Engineer: A tyrosine near the C-terminus of 5-hydroxyisourate hydrolase marks our site, alongside strands bearing leucines and histidines.

The target is: MGSEAKHDPKTATLSSHVLDTSLGTPGKALSMKLFVQNEDGSYKALSSHKTNSDGRVKGFPTLVAGVYKLVFDTDGYYKAMNTECFYPECSVVFRTKLGEHYHVPLLVSPFGYTTYRGS

The starting minibinder, 92 residues long, is: QSLFTFRDLRDVIENGGFESPEELIEELRRIMREHRLTKQVRGVIRFIISELEDDTGFTEEEFKEFLEKLIRMLERVDENFEEYERWRRENQ

Folding the sequences together gives this model.
């Protein structure tokens, strides 16, 4: 973890924050996977994460410029609560540039989700 | 007193003339104290406050762009809730 370099011009950084809009609470203990896109368009797994009690993940690896996919295990999250979820998973595909931070929140309910590029 | 909705929240953000994150946080906290809210609306308000508090360096331009993102996010959350309720009825 590169705690000394907030805006390192040779890397990109990532964070995420999950709200369960059906409950109005942080989406805690929600698993997700980070992938990087290969030159042929396929995706390679980079890392796995789980949200904390505030619904956040702050420990993503530093990234380079590229195309990434963040896949949220919403089915597993809702199944643990005995709630039916329409989505087997939710994903966000995004591009990164060096020297920038990307905050990728997820506002999710069993039958709808939205995201935006946060700060 | 009537229930404060996602649409009411969207309208406050759109029309409130906020000039700083601190000003918006203050208003959001006032809303939570003074209005009747569902748990869903309260949860979104808390989420917005948390997002604002996590960022320590908005320029004025960046803050205005963030407000536009919040407005669109609130529209989507409201729409998603309506679709969820429809889906529930149809899959009974």
């Amino acid at each position: 973890m590169g705690s000394e370099a907030k805006h390192d011009p040779k890397t990109a950084t990532l964070s995420s924050h999950v709200l369960d809009t059906s409950l109005g609470t942080p989406g805690k203990a929600l698993s997700m996977k980070l992938f990087v896109q290969n030159e042929d368009g396929s995706y390679k797994a980079l890392s796995s994460h789980k949200t904390n009690s505030d619904g956040r993940v702050k420990g993503f690896p530093t990234l380079v410029a590229g195309v990434y996919k963040l896949v949220f295990d919403t089915d597993g999250y809702y199944k643990a609560m005995n709630t039916e979820c329409f989505y087997p998973e939710c994903s966000v595909v995004f591009r990164t540039k060096l020297g920038e931070h990307y905050h990728v929140p997820l506002l999710v309910s069993p039958f709808g989700y939205t995201t935006y590029r946060g700060s | 007193q009537s229930l404060f909705t996602f649409r009411d929240l969207r309208d406050v953000i759109e029309n409130g003339g906020f000039e700083s994150p601190e000003e918006l946080i203050e208003e959001l906290r006032r809303i939570m104290r003074e209005h009747r809210l569902t748990k869903q609306v309260r949860g979104v308000i808390r989420f917005i406050i948390s997002e604002l508090e996590d960022d320590t360096g908005f320029t004025e331009e960046e803050f205005k762009e963030f407000l536009e993102k919040l407005i669109r996010m609130l529209e989507r959350v409201d729409e998603n809730f309506e679709e969820y309720e429809r889906w529930r009825r149809e899959n009974q």

Analyst: That tyrosine is the target's Tyr116, and the binder meets the site mainly through helices 3 and 4. All structures and binding outcomes here are computed, not measured. Each design is compared with the parent sequence, the best so far.

Engineer: Which way does binding move with S50D+D55N+K69Y?

Analyst: Sharply downward, by prediction. Binder Asp50 loses serine's hydrogen bonds to target Arg56, while Asn55 still bonds to target Ser119. Binder Tyr69 trades lysine's bond to the target's Arg117 backbone for packing along Thr114 to Tyr116. The new packing may not repay the lost bonds.

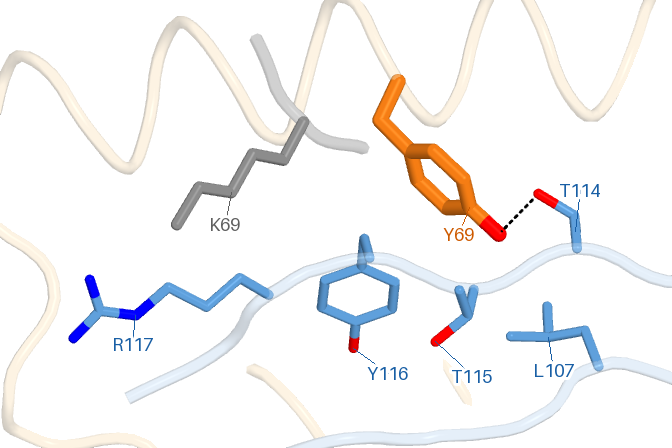
K69Y near target Tyr116 and Arg117, with the old side chain gray, the new one orange and target residues blue. The close-ups each come from a single predicted structure, whose polar contacts are dashed; the description keeps to bonds found in a majority of the models.

Engineer: Would you expect Q40I+F47L to help the binder engage?

Analyst: No, it should hinder predicted binding severely. In helix 3, Gln40 bonds to the target's Ser22 backbone, and Phe47 lies against target His17, Leu19, Leu107 and Tyr116. Isoleucine cannot make that bond and leucine offers less surface, but the variant has no reliable placement to confirm either explanation.

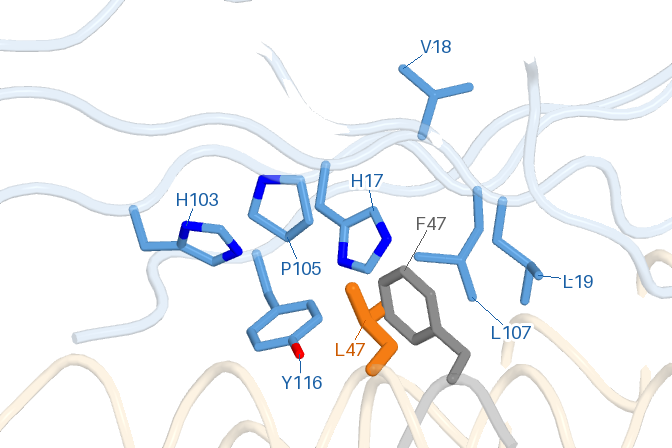
F47L among target His17, Leu19, Leu107 and Tyr116.

Engineer: Would E51R+D54E+Y84F bind more weakly or more strongly?

Analyst: Much more weakly, the prediction says. Binder Arg51 loses glutamate's hydrogen bonds to target His17, His103 and Tyr116 and its salt bridge to Arg56. Binder Glu54 keeps the bridge to target Arg56 but not Lys58, and Phe84 moves from target Pro110 to Phe111. Reversing the charge beside an arginine is a plausible cost.

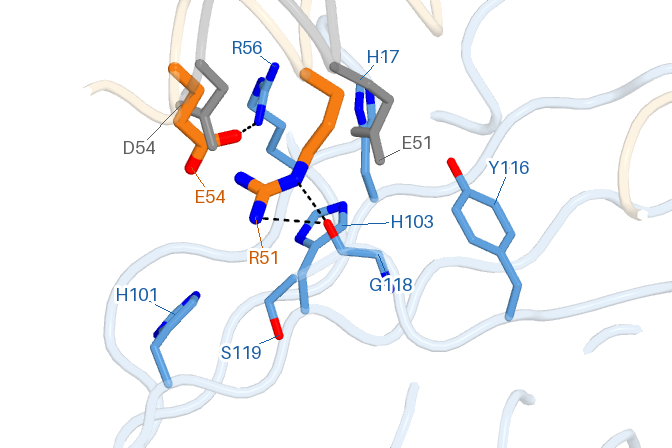
E51R+D54E with target His17, Arg56, His103 and Tyr116.

Engineer: What direction does E51N+K69Y take?

Analyst: Predicted binding falls steeply. Binder Asn51 keeps glutamate's hydrogen-bond partners but cannot form its salt bridge. Binder Tyr69 rests against target Arg117 instead of bonding to its backbone. Either change could be responsible.

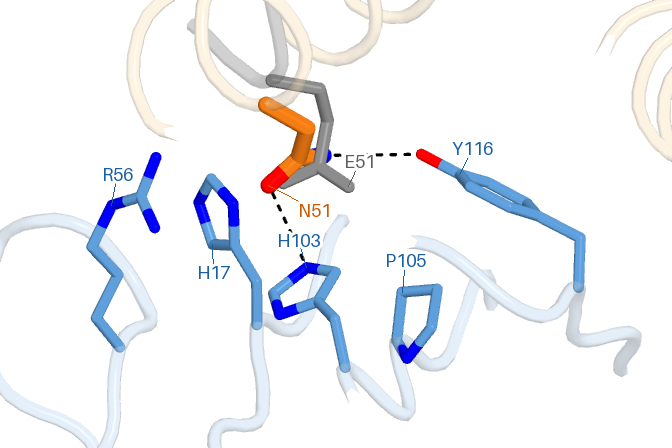
E51N beside target His17, Arg56, His103 and Tyr116.

Engineer: Should F47D+M73V help?

Analyst: No, it is expected to hinder binding badly, and no dependable bound arrangement emerges. Binder Phe47 and Met73, on neighbouring helices, both cover target Leu107 and Tyr116. A charge and a shorter side chain probably serve that largely nonpolar patch poorly.

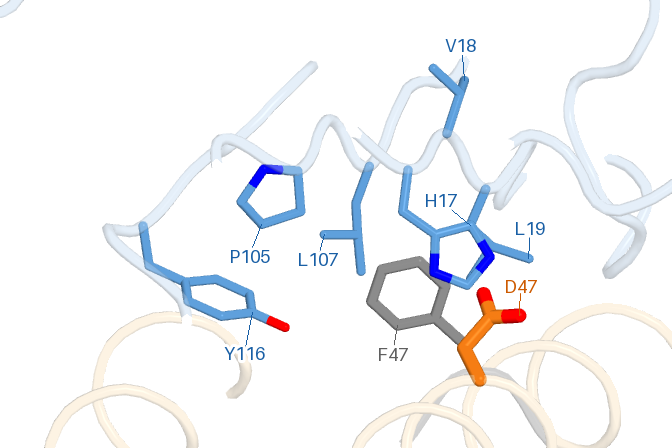
F47D, laid onto the parent's pose, near target Leu19, Leu107 and Tyr116.

Engineer: Is K39M+V77S weaker or stronger?

Analyst: Far weaker, as modelled. Binder Met39 only grazes target Leu23, where lysine packed. In helix 4, Val77 sat against target Thr21 and Leu107, whereas Ser77 finds no lasting partner. A small polar residue may leave that surface uncovered.

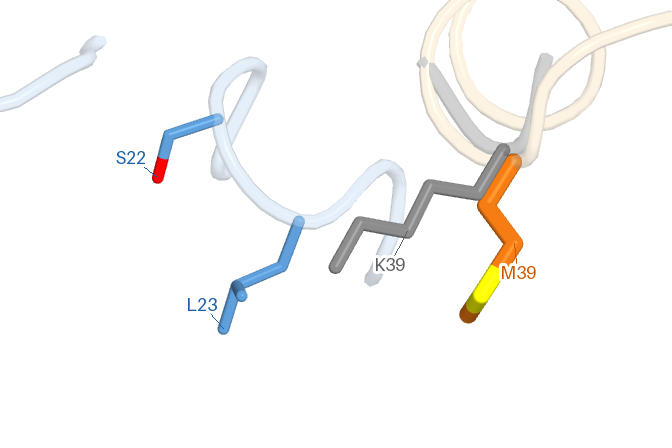
K39M next to target Ser22 and Leu23.

Engineer: Where does G43M+F47Y+K69W send binding?

Analyst: Far downward in the prediction, with no trustworthy placement. Binder Gly43 lies just off target Leu19 and Gly24, so methionine may not fit. Binder Tyr47 also brings a hydroxyl toward the target's leucines, and Trp69 removes the lysine that bonded to target Arg117.

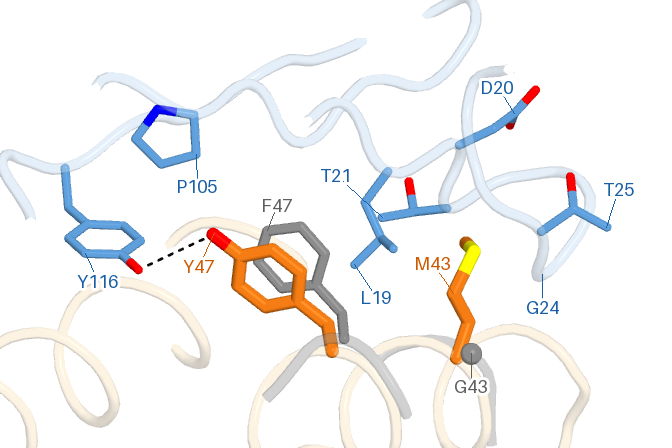
G43M+F47Y with target Leu19, Gly24, Pro105 and Tyr116.

Engineer: Would L67K+W87R aid engagement?

Analyst: Yes, predicted binding improves, and this becomes the parent sequence. In helix 4, Trp87 touched target Glu84 and Phe111, and Arg87 keeps only Phe111. Binder position 67 has no stable target contact before or after. The contacts don't explain the gain.

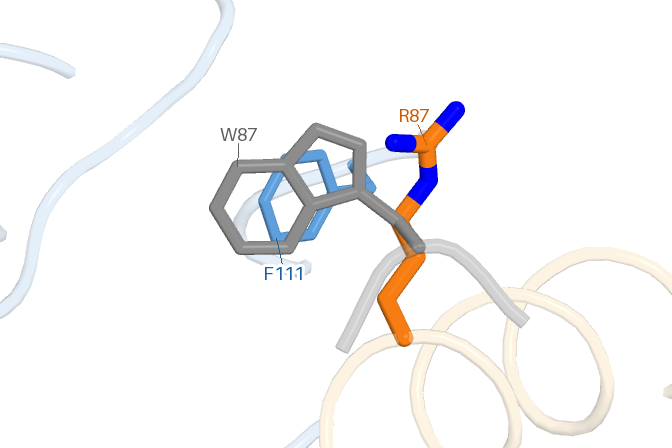
W87R beside target Phe111, with the old binder laid onto the new pose.

Engineer: Against that parent, is S50G+M73I+Y84H weaker or stronger?

Analyst: Weaker, by prediction. Binder Gly50 loses the hydrogen bond to target Arg56, Ile73 keeps target Tyr116 but loses Leu107, and His84 leaves target Ser22 and Pro110 for Phe111. Binder Val77 also comes off Leu107, so looser packing along helix 4 may contribute.

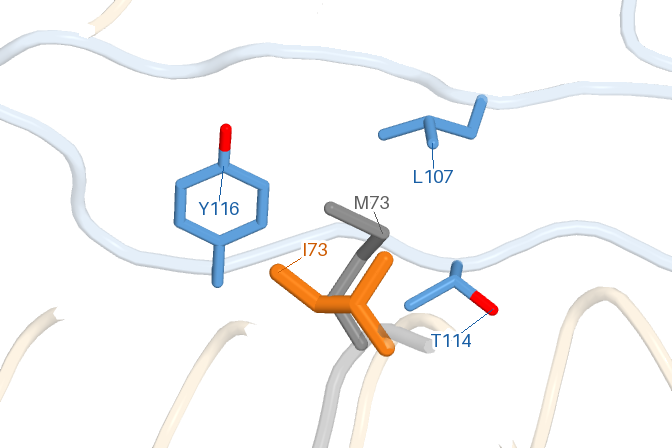
M73I near target Leu107, Thr114 and Tyr116.

Engineer: Which way does F47M+R76K go?

Analyst: Computed binding drops a long way. In this parent, binder Phe47 covers target His17, Leu19, Pro105 and Leu107, and methionine misses Pro105. Binder Lys76 meets target Thr114 as arginine did. A flexible chain may fill the ring's space poorly.

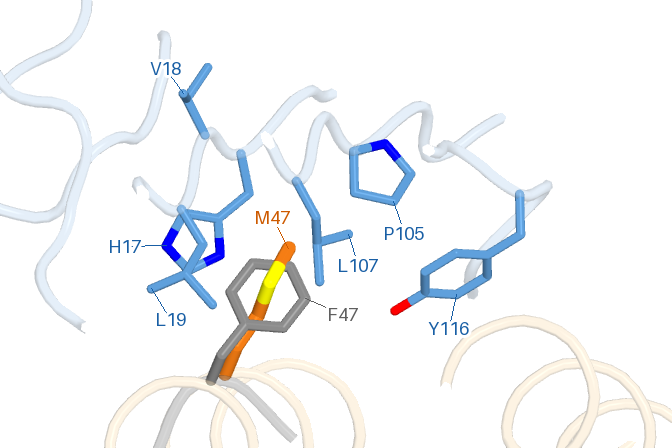
F47M among target His17, Leu19, Pro105 and Leu107.

Engineer: Do you expect G43H+D54N+R76I to help?

Analyst: No, it should greatly hinder modelled binding, and the binder's position becomes uncertain. The changes add bulk near target Gly24, remove the charge paired with target Arg56, and shorten the side chain lying on target Thr114. Their effects can't be separated.

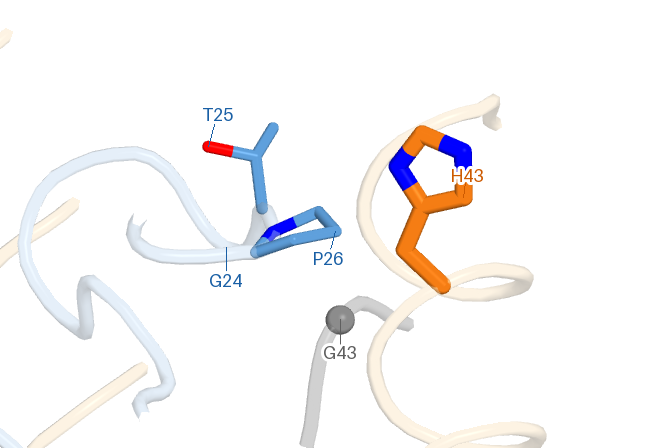
G43H by target Gly24, Thr25 and Pro26.

Engineer: Would S50G+E51Q bind less tightly or more?

Analyst: Less tightly, the prediction suggests. Binder Gly50 again gives up the bond to target Arg56. Binder Gln51 bonds to target Tyr116 and the Gly118 backbone, but no longer to His17 or His103. A neutral amide may suit this polar cluster less well, and glycine may loosen the helix.

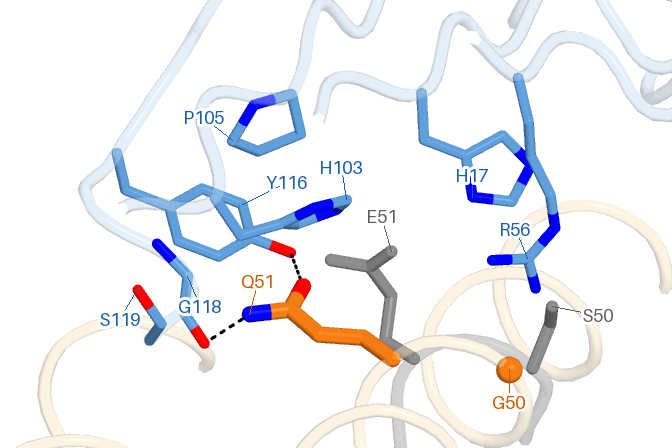
S50G+E51Q with target Arg56, His103, Tyr116 and Gly118.

Engineer: How does binding shift with K69Y+M73I?

Analyst: Strongly downward, as computed. Binder Tyr69 stays against target Tyr116 but lacks lysine's bond to the Arg117 backbone. Binder Ile73 keeps target Leu107 and swaps Tyr116 for Thr114. Every design with K69Y has lost that backbone bond, which suggests it matters, though other changes always come along.

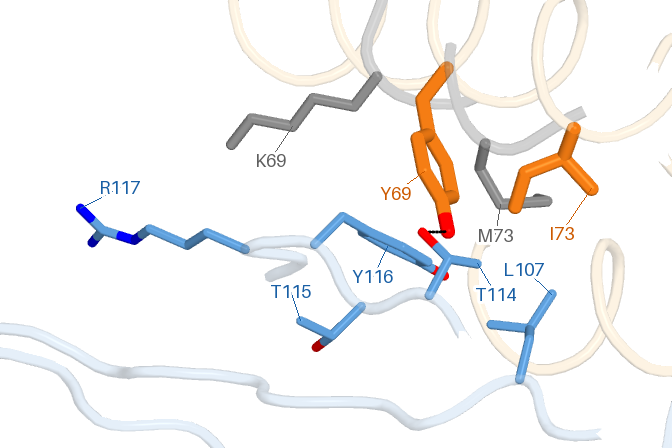
K69Y+M73I near target Leu107, Thr114, Tyr116 and Arg117.

Engineer: Might F47L+T56Y+R87L help?

Analyst: No, a large loss of binding is predicted. The binder shifts, and its Leu47 keeps target Leu19 but leaves His17, Pro105 and Leu107 for Gly24, Thr25 and Pro26. In the binder's loop, Tyr56 gains target His101 and Ser119, while binder Leu87 stays on target Phe111. The added contacts apparently can't replace the ring's.

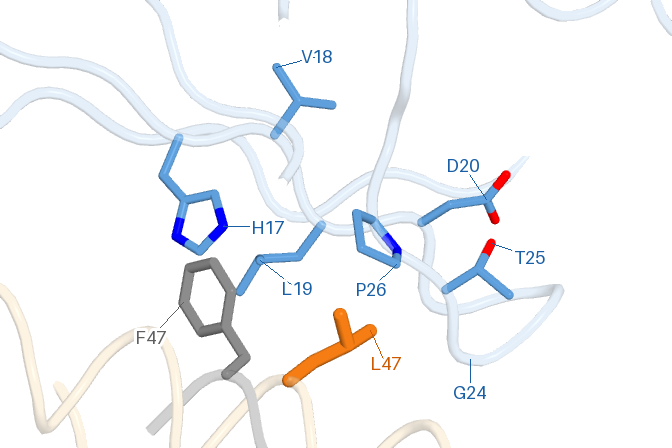
F47L beside target Leu19, Gly24, Thr25 and Pro26.

Engineer: Does V77L+N80F come out weaker or stronger?

Analyst: Much weaker in predicted binding. Binder Leu77 holds target Thr21 but loses Leu107. Binder Phe80 still lies on target Gly112, without asparagine's bond to the Tyr113 backbone. Binder Arg76 and Tyr84 lose packing too, so the extra bulk may disturb how helix 4 sits.

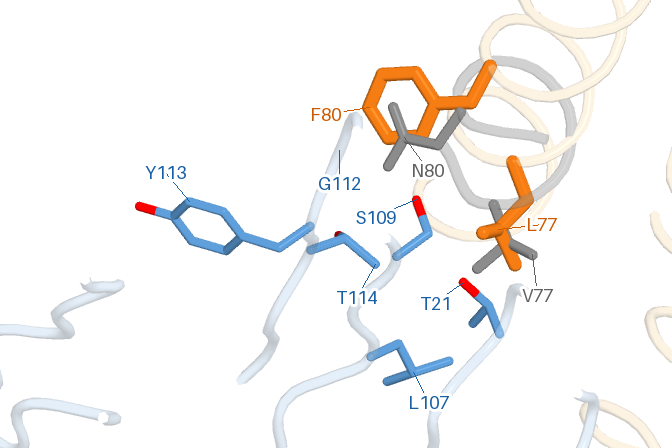
V77L+N80F with target Thr21, Leu107, Gly112 and Tyr113.

Engineer: And the direction for G43L+E51P+N80Y?

Analyst: Steeply downward, by prediction, with no credible docked arrangement. Proline cannot supply binder Glu51's bonds to target His17, His103 and Tyr116, and it tends to break helices. The other changes put large side chains near target Gly24 and Gly112, where room may be short.

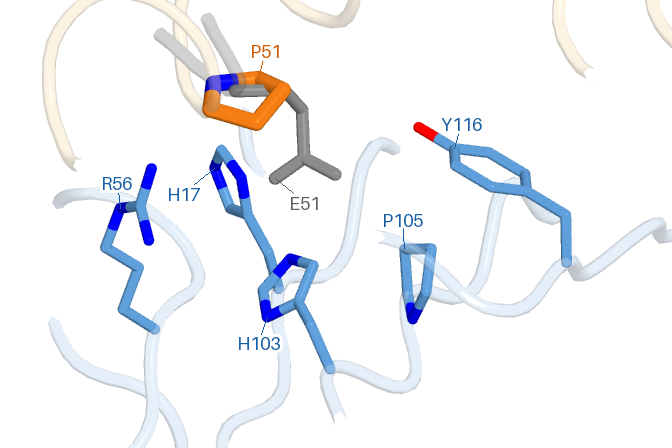
E51P, laid onto the parent's pose, near target His17, His103 and Tyr116.

Engineer: Would F47W+E51L improve engagement?

Analyst: No, expected binding is far poorer. Binder Trp47 reaches the same target residues as phenylalanine, but Leu51 only brushes target His103 and Tyr116, with glutamate's hydrogen bonds gone. That polar loss is the visible suspect, though the larger ring isn't cleared.

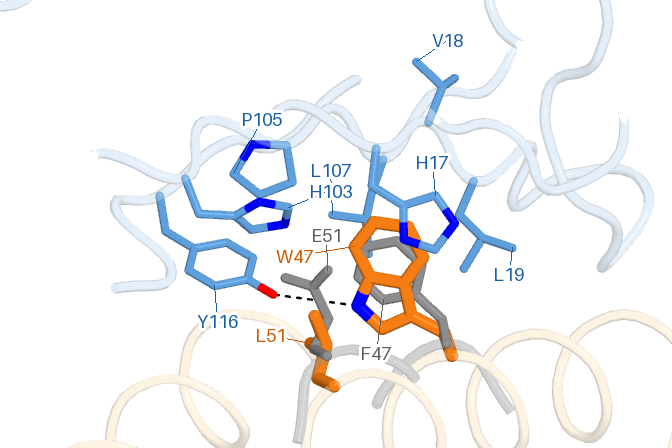
F47W+E51L among target His17, Leu19, His103 and Tyr116.

Engineer: Is F47H+Y84F a weaker binder or a stronger one?

Analyst: Far weaker, as modelled. Binder His47 keeps target Leu19 and Leu107 but loses His17 and Pro105. It bonds to target Tyr116, while binder Glu51 stops doing so, hinting at competition. Binder Phe84 keeps target Pro110 and exchanges Ser22 for Phe111.

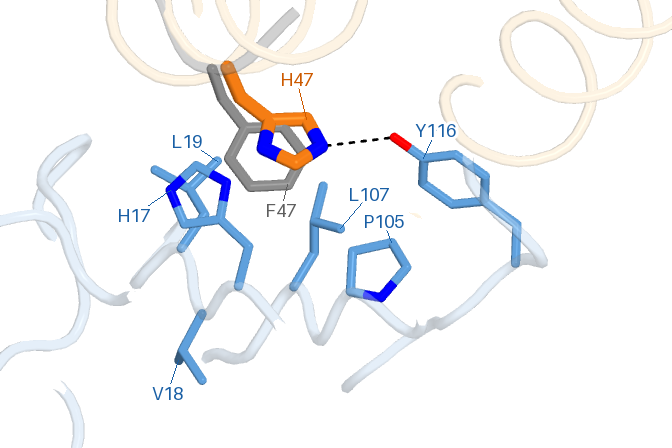
F47H near target Leu19, Leu107 and Tyr116.

Engineer: Which way does binding move with K39P+S50A+L74V?

Analyst: Upward, by prediction, so these changes are carried forward. Binder Pro39 and Ala50 give up the packing on target Leu23 and the bond to Arg56, and binder position 74 has no stable target contact either way. Elsewhere, binder Phe66 gains target Tyr116 and Gly118, Phe81 gains target Ser22, and Glu51 loses its bond to target His17. The helices may settle better, but no single change can take the credit.

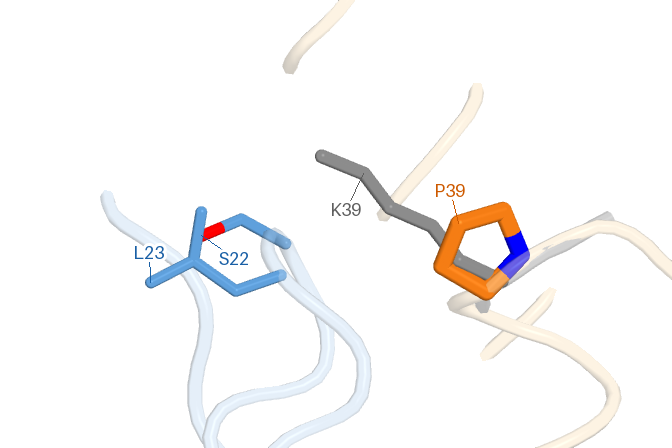
K39P next to target Ser22 and Leu23.

Engineer: Which design is best overall?

Analyst: The one carrying K39P+S50A+L67K+L74V+W87R. It is predicted to bind far better than the start, with a confidently modelled interface.

Its sequence is: QSLFTFRDLRDVIENGGFESPEELIEELRRIMREHRLTPQVRGVIRFIIAELEDDTGFTEEEFKEFKEKLIRMVERVDENFEEYERRRRENQ

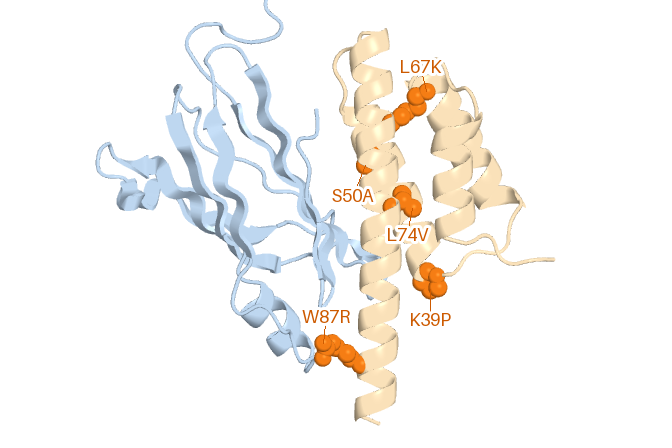
The final complex, with the target pale blue, the binder pale orange and side chains that differ from the start as orange spheres.

Engineer: So what does this target want from a binder?

Analyst: The changes all come in groups, so each preference is an inference. On helix 3, the predictions favor phenylalanine at binder position 47, over target His17, Leu19, Pro105 and Leu107, and glutamate at 51, bonding to target His103 and Tyr116. Every design replacing either fares worse. Around them, binder Gln40 bonds to the target's Ser22 backbone, Val44 covers target Leu19, and Asp54 pairs with target Arg56.

On helix 4, they favor lysine at 69 for the target's Arg117 backbone, methionine at 73 and valine at 77 around target Leu107, a modest asparagine at 80 against target Gly112, and tyrosine at 84 on target Ser22 and Pro110. The starting contacts at binder positions 39 and 50 look dispensable, and arginine serves at 87.

The predictions disfavor bulk at binder positions 43 and 80, aromatic rings at 69, branched side chains at 73, and giving up the fit of binder Phe47 or the carboxylate of Glu51.